# Tuning a minibinder against an HTH cro/C1-type domain-containing protein

The starting design is a 63-residue minibinder that lays one strand and one helix against its target, an HTH cro/C1-type domain-containing protein.

Target: MNDIHVGQKIQEYRKKKGLNIRQLADLVVVTPSLLSQIERGLANPSIHTLKLIAKVLEVPVFNFFLEQEHTKNLIVRSNHRKKMILPECEHISYELLSPDLNGAIEYALMKLTPGTQSSEALMEHVGEEAAFVLEGEVKLYLNDEVHILSKGDSVRIPPHMKHKWENAFDQNVVVIFAVTPPSF

Starting binder: LPESYLLVSARVEDPDGDPLGRPVTYDFLLPVPTVPDADGRQAVDPQVVFRLAMRATEEAQRQ

Computed backbone of the complex, before any changes:
């Protein structure tokens, strides 16, 4: 709901500036009732009114359209991750480490059991990937090359580079990775 | 140039979703190449399925 979000942003910046509704309304030459409706998403401000509000609050107009993260929604606890399993094969699982996919970074964890692989074929994606081996050992295929990574090793996979992961070892492997931008 | 499609199911466990913590299954219809790769493997990327599943989960919570 863009109107409600814009109004909430206006209120946040107004409060940061130390202004009450009446004070801001006077400075931008609107009624306090209209400003209150704008802040609650019950009325749409004109572009002219938005520019005046931005000028008084000393912020760029585009700031009213930026998503503001709530701090309680930034932390993902280890026992509160979203998890995906493919029903035909539970040898691979993915867990989301970021709160959602709305940011610029997909941050996730992949688990592979011994003797399994992340995909049948080499895969590629638009996003650049950074990965870190948290537990175990893993083979990483990068184009025609094969690399063995151990706990603590990391890698950058450039956009569109073909890759896949194989657990050719006798312990579970856990790889955390970040991809930007998320493809969907 | 026709594409083939594959129906892929993903099981999602979302602690913020079902109050009883029950998993949800999402089905996706994904295009696959009509020409197999050199080793004949299926070309569906599980990471793509993961992104779709997490997006679907997020959309369900907004409703």

On the binder's first strand, Arg11 and Glu13 pair backbone to backbone with target Ile85 and Lys83. On its helix, Phe50 lies across target Met84, Tyr94, Glu95, Leu96 and Ala108, while Arg51 forms a salt bridge with target Glu106. All structures and outcomes here are computed, and none has been confirmed by experiment.

## The helix and its neighbors

Under Arg41→Tyr and Gln47→Lys, predicted binding is essentially unaffected. Lys47 keeps glutamine's contact with target Phe177, adding hydrogen bonds to target His125 and His163 and a salt bridge to Glu129. Tyr41 rests against target Glu120, escaping arginine's like-charge encounter with target Lys164 but losing its hydrogen bond to the Glu120 backbone. Gains and losses may cancel, and the starting design remains the current lead.

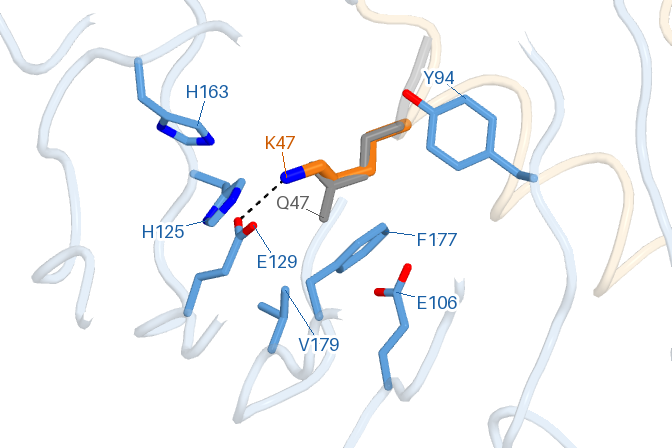
Gln47→Lys near target His125, Glu129, His163 and Phe177, with the old side chain gray, the new one orange and target residues blue. Throughout, dashed lines are the polar contacts of just the one model drawn; some don't hold up in repeat predictions, and the text doesn't count them.

With Phe50→Val and Thr57→Asp, predicted binding goes down, and the binder cannot be placed reliably. Valine is probably too small to cover phenylalanine's largely hydrophobic patch, while aspartate puts a charge where threonine leans on target Lys82. Either edit could be responsible.

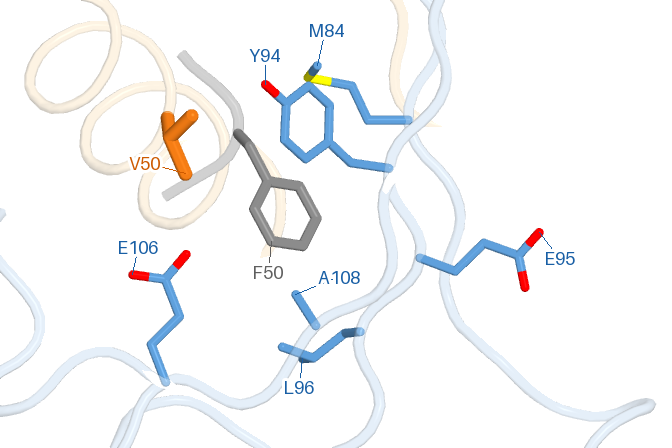
Phe50→Val, overlaid on the earlier pose, among target Met84, Tyr94 and Leu96.

If the binder acquires Ala43→Val and Gln47→Ala, the complex is expected to be more stable. Ala43 only grazes target Met123, whereas valine sits against target Glu120. Position 47 exchanges target Phe177 for Tyr94. Elsewhere, binder Val35 meets target Met123, although binder Asp16 loses its salt bridge to target Lys82. A closer fit may explain the gain, but neither edit can be credited alone. Both enter the current lead.

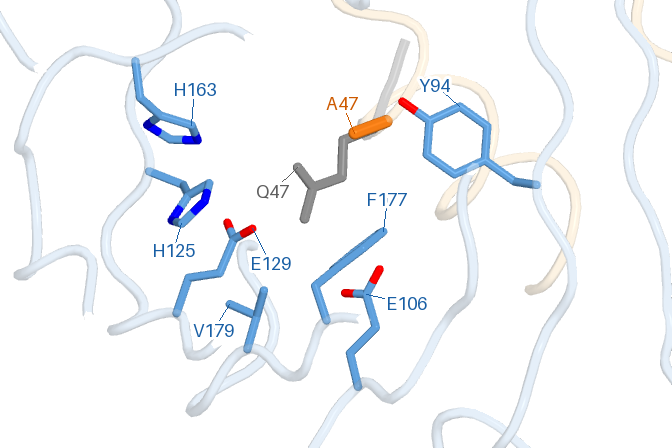
Gln47→Ala beside target Tyr94, His125 and Phe177.

Calculations indicate that Glu13→Leu with Ala53→Val strongly disfavors complex formation. In the current lead, Glu13 pairs with target Lys83 and touches Ile85, while Ala53 lies against target Met84. The variant has no dependable placement. Branched valine might crowd Met84, but the strand edit could equally be at fault.

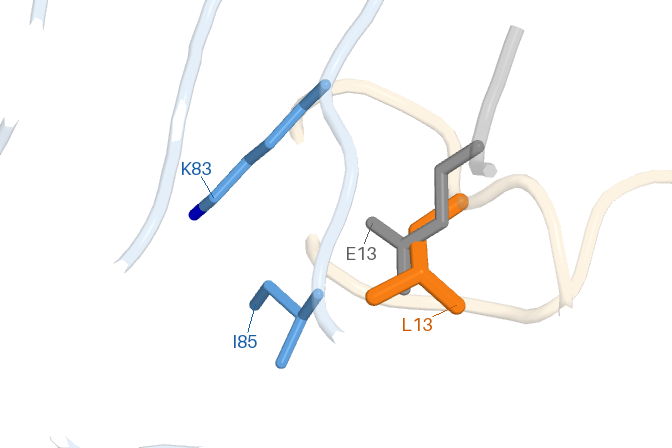
Glu13→Leu beside target Lys83 and Ile85.

In this model, Pro46→Gly and Ala53→Leu appear to leave the binder far worse at binding, with no clear position on the target. Glycine removes the ring that nestles among target Leu86, Tyr94, Ser118 and Ser119, and may loosen the helix. Leucine again enlarges the side chain facing target Met84, which fits crowding without proving it.

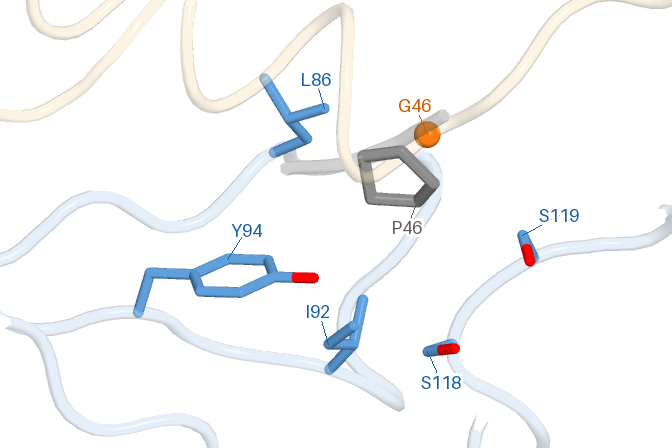
Pro46→Gly among target Leu86, Ile92, Tyr94, Ser118 and Ser119.

Under Pro36→Leu and Met54→Ile, modelled binding is far worse, and the arrangement of the complex becomes uncertain. Pro36 only brushes target Ala121, but may shape the binder's backbone. Flexible Met54 reaches target Lys82, Leu96 and Leu101, a span that shorter, branched isoleucine may not manage. The two effects cannot be separated.

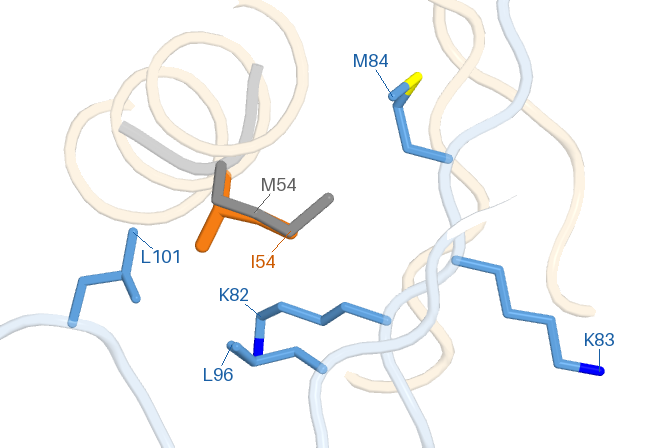
Met54→Ile near target Lys82, Leu96 and Leu101.

## The strands and the start of the helix

With Pro31→Ala, predicted binding goes up. Neither residue at this second-strand position holds a lasting contact with the target, yet binder Arg11 now rests against target Ile85, and binder Glu58 against target Leu101. Proline restricts the backbone and lacks an amide hydrogen, so replacing it may help the strand settle, an indirect benefit. The edit joins the current lead.

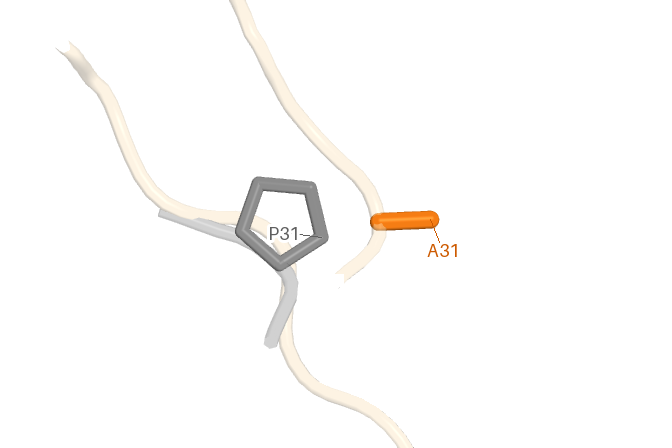
Pro31→Ala, with no target residue close enough to draw.

Assuming the binder acquires Phe28→Tyr, the complex is expected to be about as stable as before. Neither ring consistently touches the target, so the added hydroxyl presumably has no partner there. Phe28 stays.

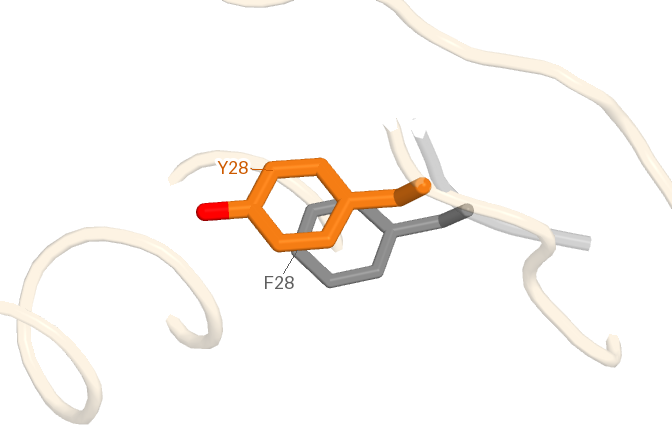
Phe28→Tyr, with no target residue within drawing range.

Calculations indicate that Ser9→Ala with Pro23→Glu is roughly neutral toward complex formation. Serine and alanine both skim target Leu86 and Pro87, and loop position 23 has no persistent target contact in either form. Neither edit is carried forward.

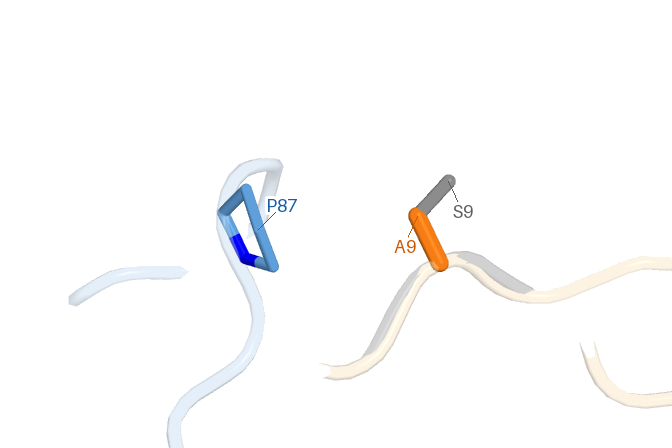
Ser9→Ala beside target Pro87.

In this model, Ala47→Phe leaves the binder no better or worse at binding. The ring keeps the contact with target Tyr94 and also reaches His125, Phe177 and Val179, but the hydrogen bond from the binder's backbone to Tyr94 disappears. The extra packing may merely offset that loss, and the current lead keeps alanine.

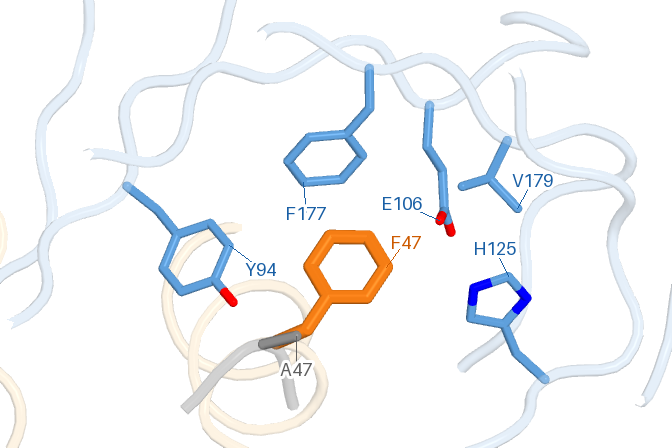
Ala47→Phe among target Tyr94, His125, Phe177 and Val179.

## The pairing strand and the loop beyond it

Under Glu13→Met, predicted binding is far worse, and no reliable placement emerges. Glu13 bonds to target Lys83 through backbone atoms that methionine also has, so this contact does not explain the loss. Leucine here also accompanies a large drop, suggesting that glutamate's charge or polarity matters, and that Val53 need not be to blame in that earlier pair.

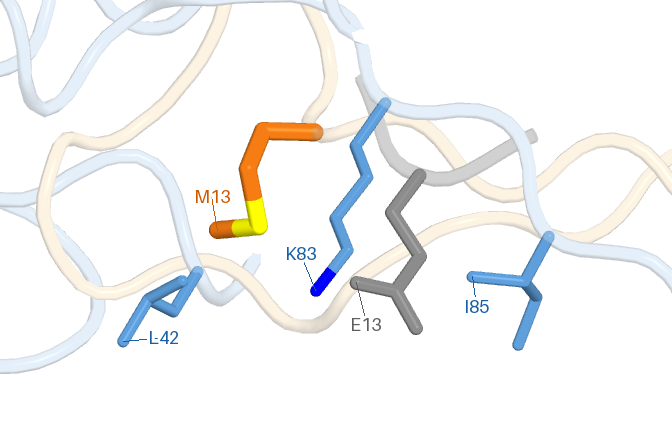
Glu13→Met, overlaid on the earlier pose, near target Leu42, Lys83 and Ile85.

With Arg22→Leu, predicted binding stays put. Neither side chain engages the target steadily, which may be why this loop position tolerates losing its charge. The current lead retains arginine.

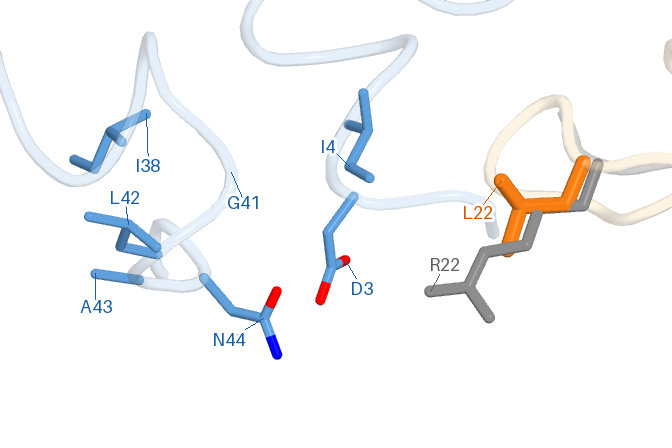
Arg22→Leu with target Asp3, Ile4, Ile38 and Leu42.

If the binder acquires Gly21→Asp, the complex is expected to be far less stable. Gly21 has no regular target partner and the variant cannot be positioned with confidence, so contacts offer no explanation. Glycine can adopt backbone angles that other residues resist, and the loop may need that freedom or lack room for a charged side chain.

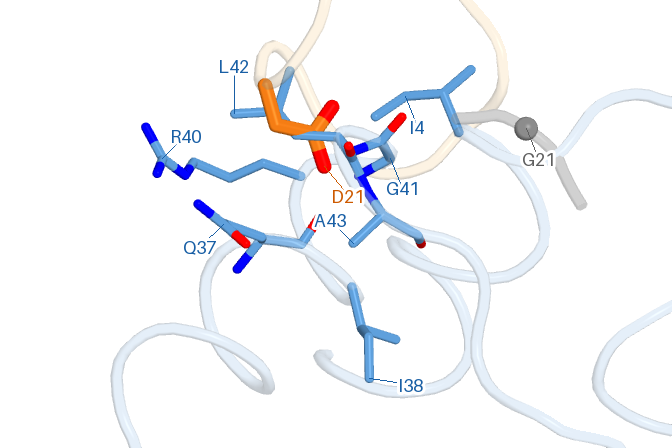
Gly21→Asp, overlaid on the earlier pose, with target Gln37, Ile38, Arg40 and Gly41.

Calculations indicate that Arg11→Leu strongly disfavors complex formation. The backbone hydrogen bond to target Ile85 survives, but packing against that residue is lost and the binder shifts. Binder Phe50 gains target Ile85, Leu86 and Ile92, while binder Pro15, Val43 and Pro46 lose target Arg81, Glu120 and Leu86, respectively. Arginine's long side chain may help keep the whole interface aligned.

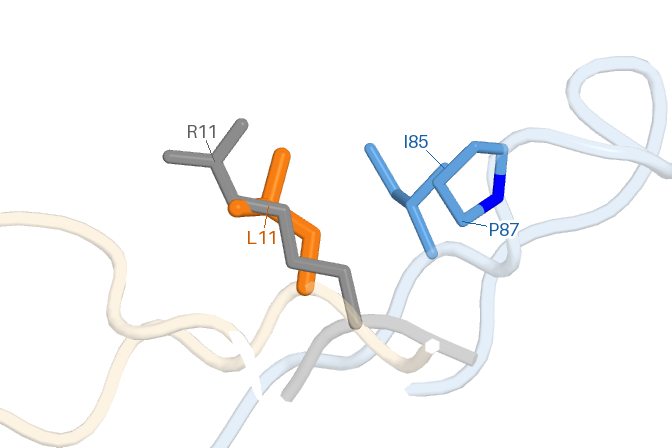
Arg11→Leu beside target Ile85 and Pro87.

In this model, Asp16→Ser and Leu20→Phe appear to leave the binder worse at binding. Asp16 lies against target His80 and hydrogen-bonds to it, whereas serine hardly reaches it. Position 20 has no steady partner either way, and binder Glu58 loses target Leu101. The missing His80 bond is a plausible cause, though Phe20 may contribute.

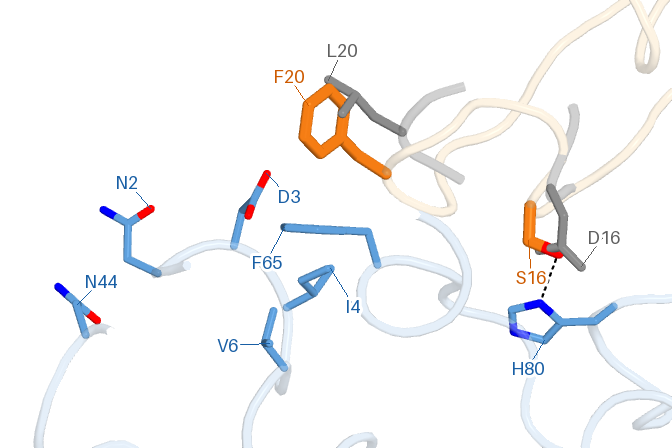
Leu20→Phe and Asp16→Ser with target Ile4, Asn44, Phe65 and His80.

## The whole interface

The best design carries Pro31→Ala, Ala43→Val and Gln47→Ala. It is predicted to bind far better than the starting design, through a confidently modelled interface.

Final binder: LPESYLLVSARVEDPDGDPLGRPVTYDFLLAVPTVPDADGRQVVDPAVVFRLAMRATEEAQRQ

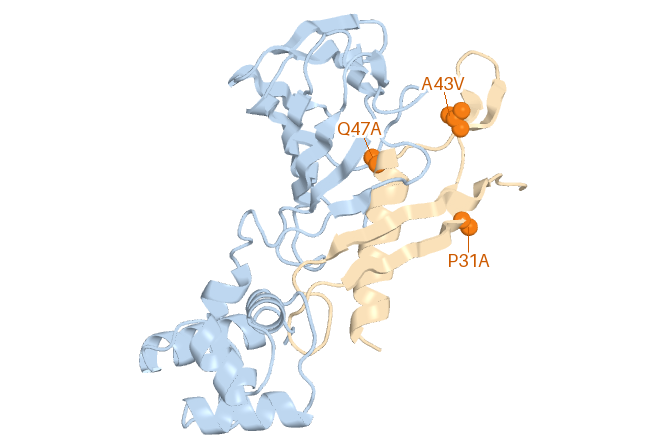
The final complex, target pale blue and binder pale orange, with side chains that differ from the start as orange spheres.

The predictions favor a binder strand paired with target Lys83 and Ile85, keeping long, charged Arg11 and Glu13 over the hydrophobic replacements tried. Just beyond, binder Asp14 supplies an acid for target Lys82, and binder Asp16 a hydrogen-bonding partner for target His80.

They also favor a hydrophobic helix face, where Pro46, Val49, aromatic Phe50, small Ala53 and flexible Met54 cover the target surface around Met84, Leu86, Tyr94 and Leu96, with binder Arg51 meeting target Glu106 at the edge. Shrinking positions 46 or 50, enlarging 53 or branching 54 looks risky, though that evidence comes only from paired edits. Alanine suffices at 47, alongside valine at 43, and extra bulk at 47 brings no predicted gain. Away from the direct contacts, the predictions favor alanine over proline at 31, and keeping Gly21 rather than placing aspartate there.